# Designing a nanobody against a DUF1318 domain protein

Our target is a DUF1318 domain-containing protein from Rhodospirillaceae.

Target sequence: MTPTPPTATAHRPGLRRAMLALMAGPVLALSLAAGTAPAAAQSLDQLRANGQVCERPDGLLHVLSGGPGVQQTVDQINQQRLSTYQQVARDTNTKIEQVRIISGEKLRAKYGGCP

Starting nanobody, numbered sequentially along the chain: QVQLQESGGGLVQAGGSLRLSCAASGNISRHYDMGWYRQAPGKERELVASIYIIMPPDYADSVKGRFTISRDNAKNTVYLQMNSLKPEDTAVYYCAAERLLKVSSSPLSEENYGYWGQGTQVTVSS

In silico complex, binder last:
């Protein structure tokens, strides 16, 4: 018994003039565009899924595994986080250390902390 | 002083969609964590969705995949897009904003929110 091959072709005759397959093309393009997240966000999701990073109590990421490329990515994310924490501290007239600790608590609650 | 004003509630058929808006005074939408809560008759107020400064949004399990929270910093407004609505979604919906530095035992705790809107009614008929 042969398995049914995966078929991506439209089985619907109503779209034969669709023409104009071109219509399907724009839909696929929109799906691809919707799938593109900021590089930092997608890279972090991948690092989390691979178990390569963890959340510190001070609101920054720690590298658990991986080479210099992983460390470079984490350093970029941490710099973006620090910039955000500094902006929040200025806007709320608070010390950055307090912003970092509270942010770390929220991040650890959501993603789990470092071992 | 921060003031929050909800809009966009109303009556909609099951399976329909609504978009709630929460307009904030001042520049708080990019400097506060914000959330949507709802309260159905005879029930306690519950968290629906949260949007954070540093983290992706979070959602109650009952609305995941159907509701999307978003922020427009230029308009100082937070939105709740509600799709595939069910009669169980019928409630008064409240917008809330949390000062980042008011700590509680839970980041999603109601006691962390210092500013609340007056609420907007959402009614989903079958």
């Amino acid at each position: 018994m042969t398995p049914t091959p995966p078929t991506a072709t439209a089985h619907r005759p109503g779209l034969r003039r669709a023409m104009l397959a071109l219509m399907a093309g724009p839909v696929l393009a929109l799906s691809l565009a919707a799938g593109t997240a900021p590089a930092a966000a997608q890279s972090l999701d991948q690092l989390r899924a691979n178990g390569q990073v963890c959340e510190r109590p001070d609101g920054l990421l720690h590298v658990l595994s991986g080479g210099p490329g992983v460390q470079q990515t984490v350093d970029q994310i941490n710099q973006q986080r620090l910039s955000t924490y500094q902006q929040v501290a200025r806007d709320t007239n608070t010390k950055i250390e307090q912003v970092r600790i509270i942010s770390g608590e929220k991040l650890r609650a959501k993603y789990g902390g470092c071992p | 002083q921060v003031q929050l004003q909800e809009s966009g509630g109303g009556l909609v058929q099951a399976g329909g969609s609504l978009r709630l808006s929460c307009a904030a005074s001042g520049n708080i939408s990019r400097h506060y964590d914000m959330g949507w809560y709802r309260q159905a008759p005879g029930k306690e107020r519950e968290l629906v969705a949260s949007i954070y400064i540093i983290m992706p949004p979070d959602y109650a399990d009952s609305v995941k995949g159907r509701f999307t929270i978003s922020r427009d910093n230029a308009k100082n407004t937070v939105y709740l897009q509600m799709n595939s609505l069910k009669p169980e979604d019928t409630a008064v919906y409240y917008c809330a904003a949390e000062r980042l530095l008011k700590v509680s035992s839970s980041p999603l705790s109601e006691e962390n929110y210092g500013y609340w809107g007056q609420g907007t009614q959402v009614t989903v008929s079958s």

Every structure and binding effect here comes from computation rather than measurement.

## The CDR3 loop and its CDR2 neighbours

We begin with aspartate in place of the binder's Asn112, a CDR3 residue with no steady hold on the target. Summary for this edit: a neutral change in predicted binding. The aspartate makes no lasting contact either, which probably explains the indifference, although the binder's Leu100 lets go of the target's Ile102. The starting nanobody remains the parent sequence, the best so far and the one we edit next.

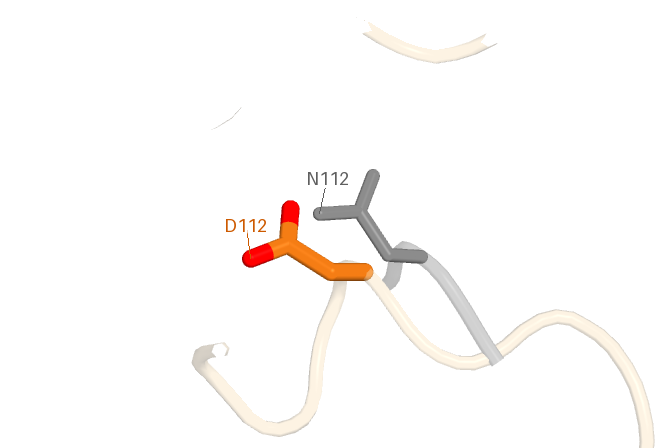
Aspartate (orange) in place of Asn112 (gray), with no target residues (blue in these close-ups) near enough to draw. Here and below, any dashes link polar atoms that lie close in one sampled model; the text follows the consensus of the predictions, so the two can differ.

Now take asparagine in place of Met55 and lysine in place of Leu101. In CDR2, Met55 lies against the target's Lys106, Leu107 and Lys110; in CDR3, Leu101 rests on its Thr94 and Gln98. On evaluation, this binder is predicted to bind more weakly than the parent sequence, which we keep. No reliable pose emerges. Trading two greasy side chains for polar ones plausibly costs packing, but we cannot divide the blame.

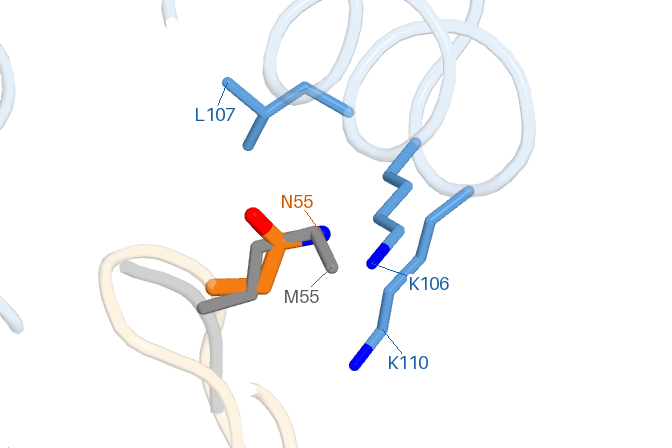
Asparagine in place of Met55, with target Lys106, Leu107 and Lys110.

Next is phenylalanine in place of CDR3's Lys102, which has no stable contact. When this edit is applied, predicted binding should persist about unchanged. The pose shifts, yet the ring only grazes the target's Ile102, apparently burying too little to matter. We leave it behind.

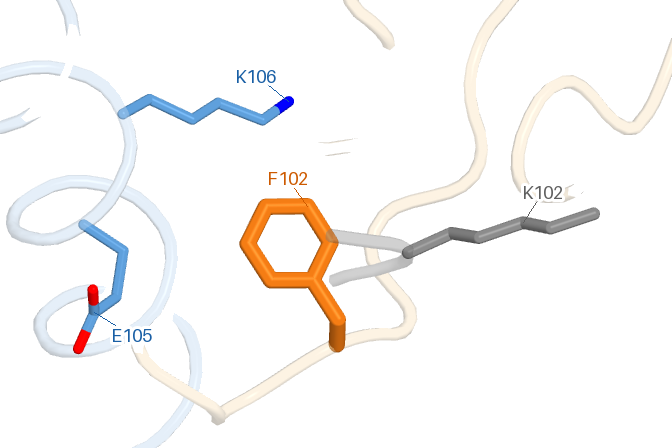
Phenylalanine in place of Lys102, the old binder overlaid on the new pose, with target Glu105 and Lys106.

Consider three CDR3 edits: lysine in place of Leu100, proline in place of Val103 and leucine in place of Pro107. Only Leu100 holds the target steadily, at Val88 and Ile102. Honestly, this mutant looks like a wash in the predictions. The binder's Lys100 finds no lasting partner, its Pro103 brushes the target's Glu105, and its Leu107 settles on the target's Lys110. Loss and gain may cancel, and the parent sequence stands.

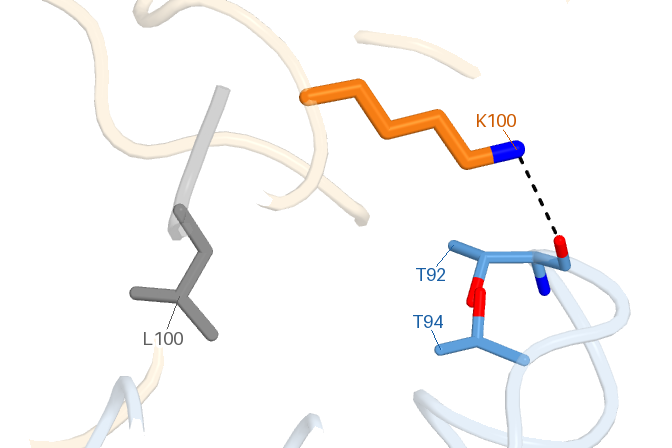
Lysine in place of Leu100, the old binder overlaid on the new pose, with target Thr92 and Thr94.

In CDR2, we try isoleucine in place of Met55, glutamate in place of Pro57 and isoleucine in place of Asp58. Met55 covers the target's Lys106, Leu107 and Lys110, while the other two just reach Lys110. Summary for these edits: a predicted setback, so none is kept. The complex has no dependable pose. Removing a proline and branching a side chain near the backbone could each unsettle the loop.

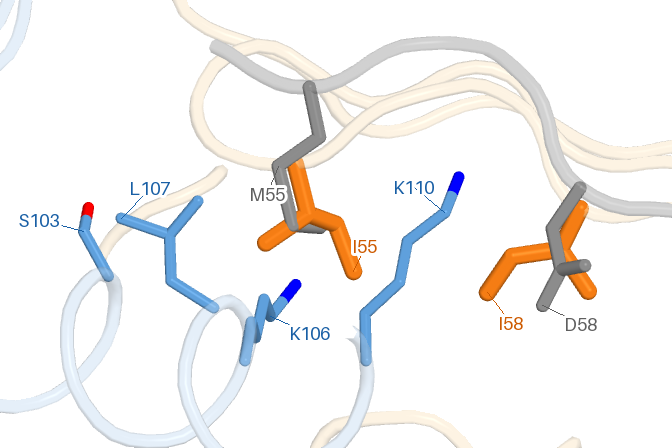
Isoleucines in place of Met55 and Asp58, overlaid on the earlier pose, with target Ser103, Lys106, Leu107 and Lys110.

Another design has glutamine in place of Ile54, glutamate in place of Pro57 and valine in place of Leu101. CDR2's Ile54 nestles among the target's Arg81, Thr84, Tyr85 and Leu107; Pro57 skims its Lys110, and Leu101 meets its Thr94 and Gln98. Evaluated together, these edits give far weaker predicted binding, and we drop them. With the pose uncertain, I can only suggest that a polar amide suits the site of Ile54 poorly and that valine has too little reach.

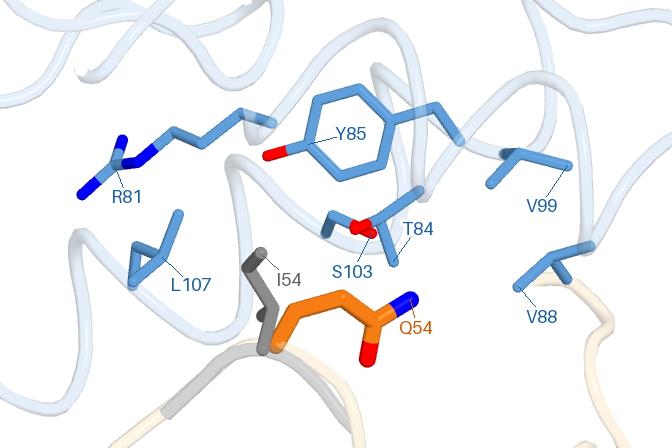
Glutamine in place of Ile54, overlaid on the earlier pose, with target residues including Arg81, Thr84, Tyr85 and Leu107.

Now try phenylalanine in place of Leu100, which leans on the target's Val88 and Ile102. When this edit is applied, predicted binding should strengthen greatly. In a shifted pose, Phe100 packs against the target's Val88, Ser103 and Lys106, with a backbone hydrogen bond to Lys106. The binder's Leu101 gains the target's Thr92 and its Leu108 gains Ala109 and Lys110, though its Ile54 leaves Thr84. The broad ring seems to fill the space between target helices and reseat the loop. This becomes the parent sequence.

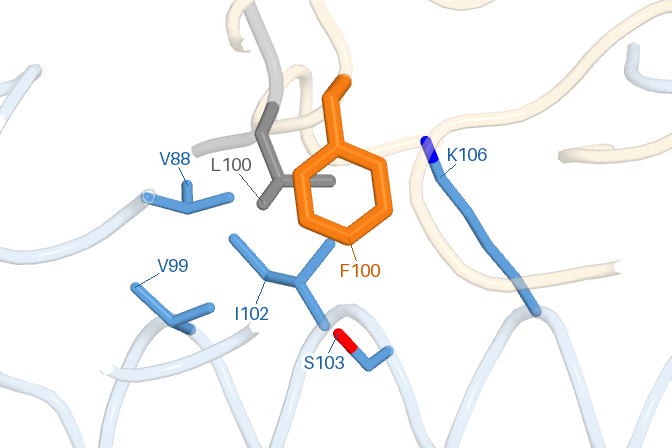
Phenylalanine in place of Leu100, with target Val88, Val99, Ile102, Ser103 and Lys106.

## Around the target's Lys110 and Val88

We turn to leucine in place of Met55 and serine in place of Pro56. In the current pose, Met55 rests only on the target's Leu107, and Pro56 has no steady partner. Honestly, this mutant looks like an improvement in modelled binding, and we carry both edits forward.

The pose moves again. Leu55 spans the target's Lys106, Leu107 and Lys110, while Ser56 makes backbone hydrogen bonds to Lys110 and Tyr111 and another hydrogen bond to Tyr111. Serine offers a backbone NH and a hydroxyl that proline lacks, but either edit could be responsible. In CDR1, the binder's Arg30 now bonds through the backbone to the target's Gln87, and its His31 reaches Val88.

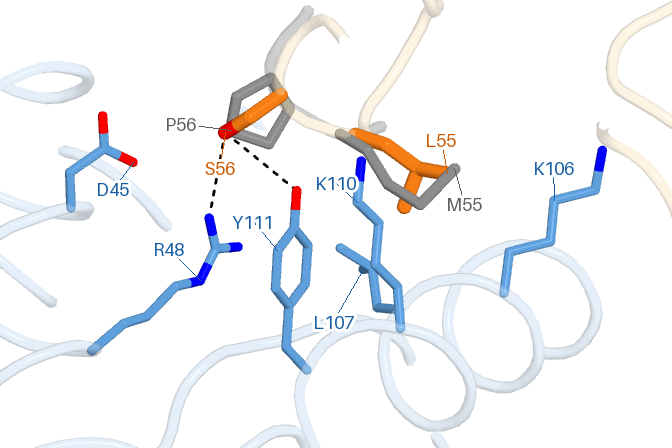
Leucine in place of Met55 and serine in place of Pro56, the old binder overlaid on the new pose, with target residues including Leu107, Lys110 and Tyr111.

What about alanine in place of His31 and isoleucine in place of Leu55? His31 lies across the target's Val88, Asp91 and Thr92, and Leu55 across its Lys106, Leu107 and Lys110. Summary for this pair: a predicted setback, not retained. Ile55 still packs, exchanging Lys106 for Tyr111, but Ala31 scarcely reaches Thr92, and the binder's Arg30 loses its bond to Gln87. Removing the histidine ring is the likelier cost, though it is not tested alone.

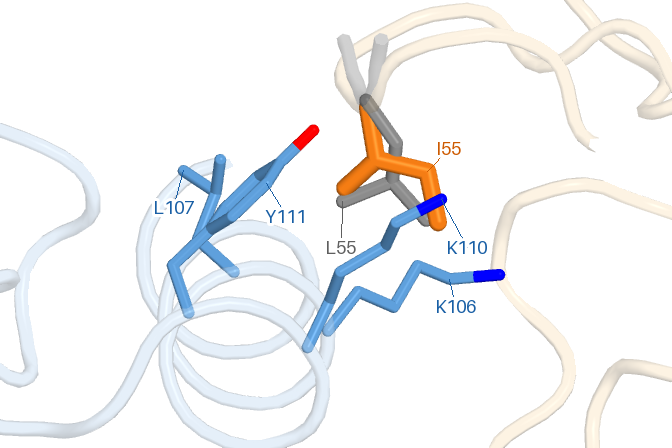
Isoleucine in place of Leu55, with target Lys106, Leu107, Lys110 and Tyr111.

Next come lysine in place of Ile53, aspartate in place of Ser56 and methionine in place of Leu101. CDR2's Ile53 grazes the target's Thr84 and Val88, and Ser56 bonds to its Lys110 and Tyr111. Leu101 now sits in a pocket of the target's Val88, Thr92, Thr94, Val99 and Ile102. On evaluation, this binder is expected to bind far more weakly than the parent sequence, which stays. No trustworthy pose appears; the new charges may be hard to bury, or methionine may fit poorly.

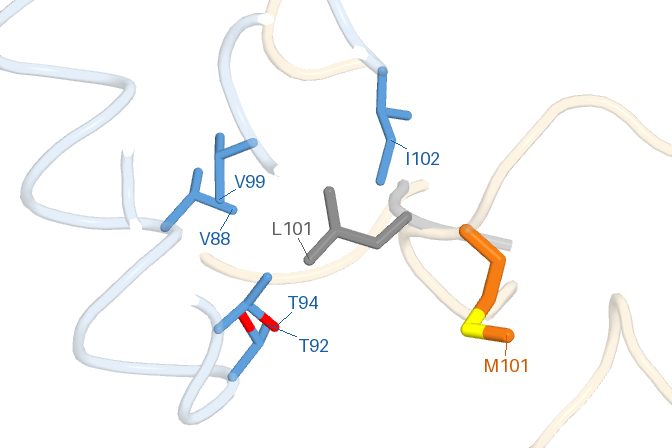
Methionine in place of Leu101, with target Val88, Thr92, Thr94, Val99 and Ile102.

Take leucine in place of Pro57, tyrosine in place of Phe100 and alanine in place of Leu101. Pro57 has no regular contact, Phe100 lies on the target's Ser103 and Lys106, and Leu101 fills its pocket. When these edits are applied, predicted binding should weaken sharply, so we discard them. The model settles on no convincing pose. Alanine would leave the pocket largely empty, though the other edits may contribute.

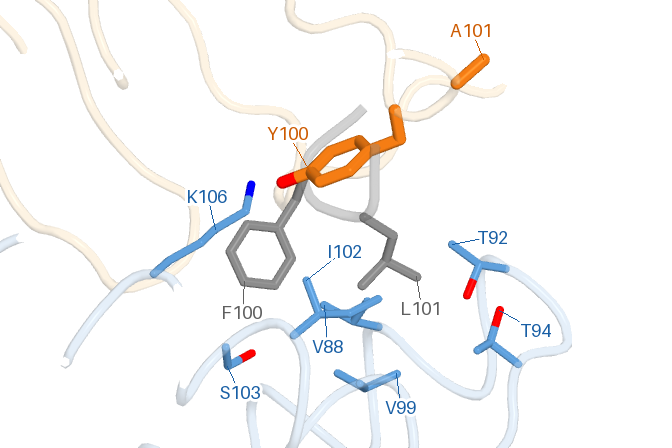
Tyrosine in place of Phe100 and alanine in place of Leu101, overlaid on the earlier pose, with target residues including Val88, Val99, Ile102 and Lys106.

Here is threonine in place of Ile53, which only brushes the target's Thr84 and Val88. Honestly, this mutant looks like a step backward in the predictions, and isoleucine stays. Threonine brushes the same residues, so its own contacts do not explain the result. The binder's Arg30 does lose Gln87, suggesting that Ile53 may help support CDR1.

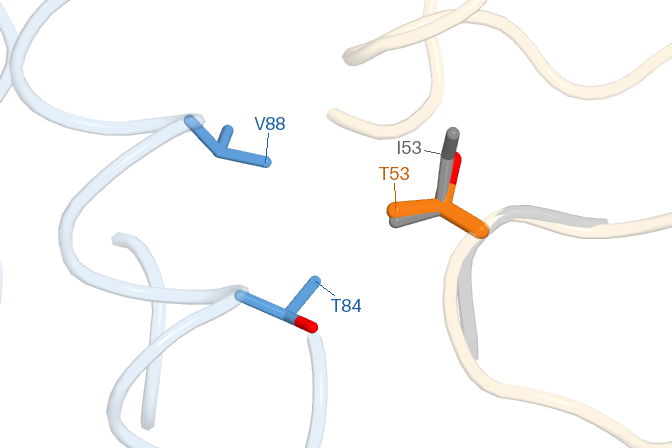
Threonine in place of Ile53, with target Thr84 and Val88.

## The Leu101 pocket and the flanking loops

Now we pair tyrosine in place of Phe100 with aspartate in place of Leu101. Phe100 holds the target's Ser103 and Lys106, and Leu101 occupies the pocket lined by its Val88, Val99 and Ile102. Summary for this pair: a large predicted setback, and neither is kept. In a shifted pose, Tyr100 packs on the target's Val88, Val99 and Lys106 and hydrogen-bonds to Ser103. Asp101 hardly meets the pocket, and the binder's Arg30 releases Gln87. A charge in this greasy site is the natural suspect, but tyrosine is never tried alone.

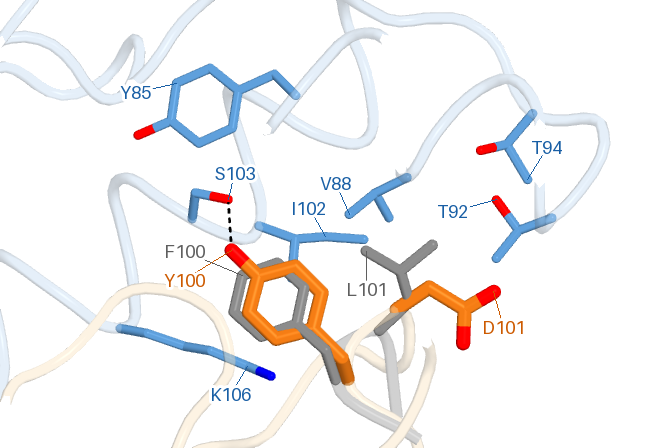
Tyrosine in place of Phe100 and aspartate in place of Leu101, with target residues including Val88, Thr94, Ile102, Ser103 and Lys106.

Consider threonine in place of Ile28 and isoleucine in place of Ser29, both in CDR1, with aspartate in place of Asn112. None of the old residues holds the target steadily. Once evaluated, this binder is predicted to bind more strongly, and it becomes the parent sequence. Thr28 just reaches the target's Asp91, and the other two remain without stable contacts. The binder's Ser106 gains the target's Lys106, while its Val103 leaves Ile102. These contacts explain little. Asp112 alone was neutral earlier, so a subtle change in CDR1 shape is one possibility.

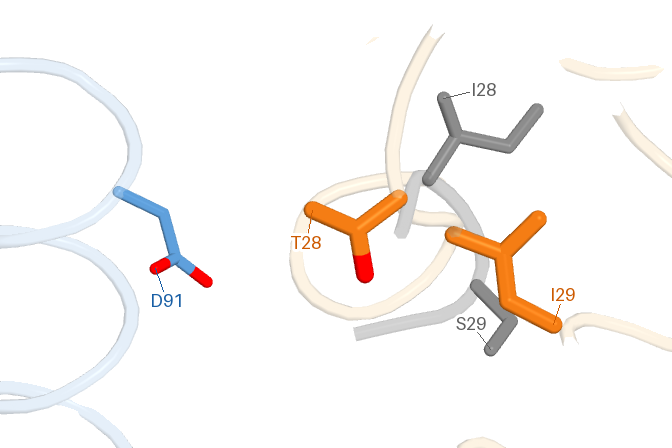
Threonine in place of Ile28 and isoleucine in place of Ser29, with target Asp91.

Next is isoleucine in place of Leu101, whose side chain meets the target's Val88, Thr92, Thr94, Val99 and Ile102. When this edit is applied, predicted binding should weaken, so leucine stays. Isoleucine keeps the hydrophobic partners but misses both threonines. The binder's Phe100 also loses its backbone bond to the target's Lys106, and its Ser106 stops packing there. These side chains are isomers, so the pocket appears to select for shape.

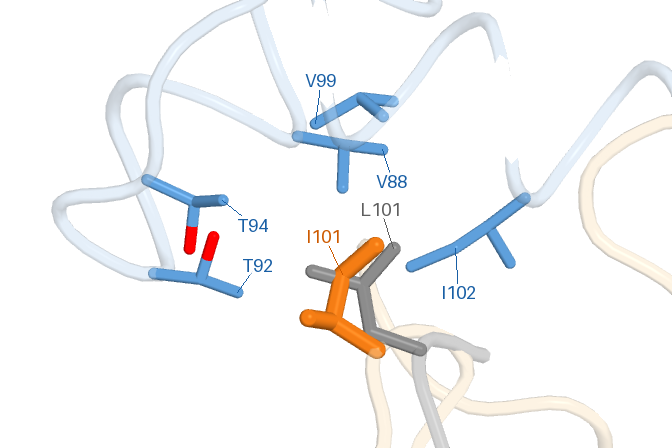
Isoleucine in place of Leu101, with target Val88, Thr92, Thr94, Val99 and Ile102.

Across the three loops, we try alanine in place of His31, valine in place of Ile54 and proline in place of Arg99. His31 covers the target's Val88, Asp91 and Thr92, Ile54 meets its Arg81, Tyr85 and Leu107, and Arg99 has no steady partner. Honestly, this mutant looks like a step backward in computed binding, and we pass on it. The pose shifts: Ala31 only skims Thr92, Val54 keeps Tyr85 and finds Ser103 but loses Arg81 and Leu107, and Pro99 stays unengaged. The smaller side chains probably leave gaps.

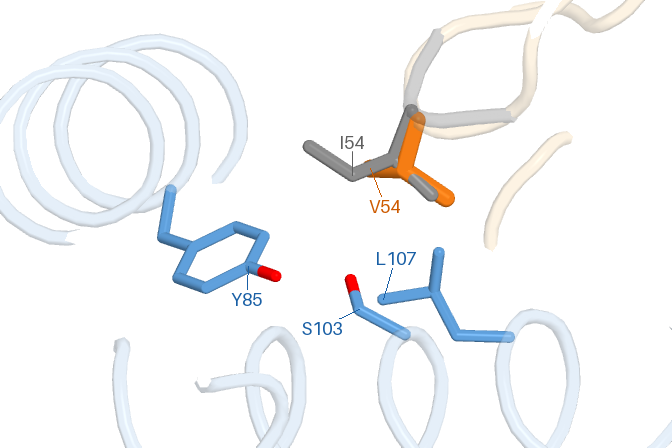
Valine in place of Ile54, the old binder overlaid on the new pose, with target Tyr85, Ser103 and Leu107.

Now take tryptophan in place of Ile54 and phenylalanine in place of Leu55. Ile54 rests on the target's Arg81, Tyr85 and Leu107, and Leu55 on its Leu107 and Lys110. Summary for these edits: a large predicted setback, so the parent sequence stands. Both rings touch more of the target, Trp54 adding Thr84 and Ser103, and Phe55 adding Lys106 and Tyr111. Yet backbone hydrogen bonds disappear between the binder's Ser56 and Lys110 and between its Arg30 and Gln87. The extra bulk may prop the surfaces apart.

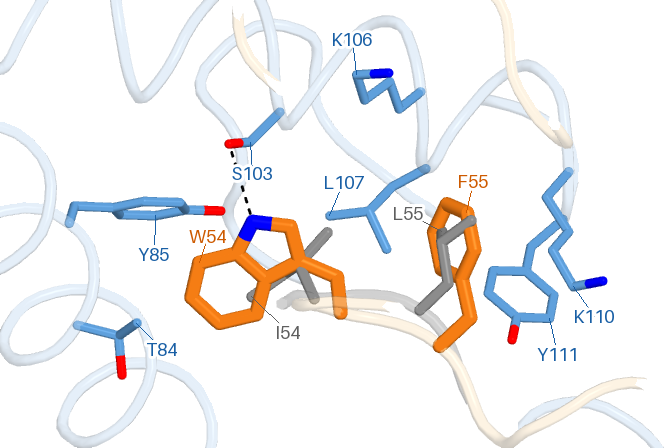
Tryptophan in place of Ile54 and phenylalanine in place of Leu55, with target residues including Tyr85, Leu107, Lys110 and Tyr111.

## The whole interface

The best design carries Thr28, Ile29, Leu55, Ser56, Phe100 and Asp112. It is predicted to bind far better than the starting nanobody, with a confidently modelled interface.

Final sequence: QVQLQESGGGLVQAGGSLRLSCAASGNTIRHYDMGWYRQAPGKERELVASIYIILSPDYADSVKGRFTISRDNAKNTVYLQMNSLKPEDTAVYYCAAERFLKVSSSPLSEEDYGYWGQGTQVTVSS

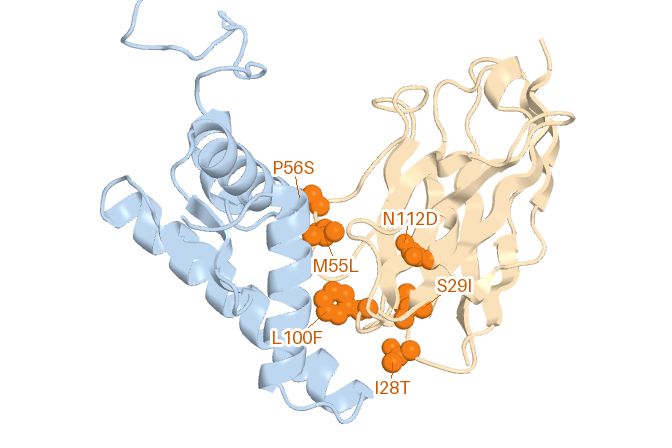
The final complex, target pale blue and binder pale orange, with side chains that differ from the start as orange spheres.

So what does this target want? In CDR3, the predictions favor phenylalanine at binder position 100, against the target's Ser103 and Lys106, and leucine at 101, in the pocket of Val88, Thr92, Thr94, Val99 and Ile102. Phe100 gives the clearest single gain, and every design that replaces Leu101 fares worse.

In CDR2, they favor medium-sized aliphatic side chains at 53 to 55, with Ile54 on the target's Arg81, Tyr85 and Leu107 and Leu55 on its Leu107 and Lys110. Beside them, a small hydrogen-bonding serine at 56 meets the target's Lys110 and Tyr111, and Asp58 forms a salt bridge with Lys110. In CDR1, they favor keeping His31 on the target's Val88, Asp91 and Thr92, and Arg30 with its backbone bond to Gln87 and salt bridge to Asp91.

The predictions argue against polar or smaller side chains at these hydrophobic positions, against paired aromatics at 54 and 55, and against added packing that comes at the cost of backbone hydrogen bonds.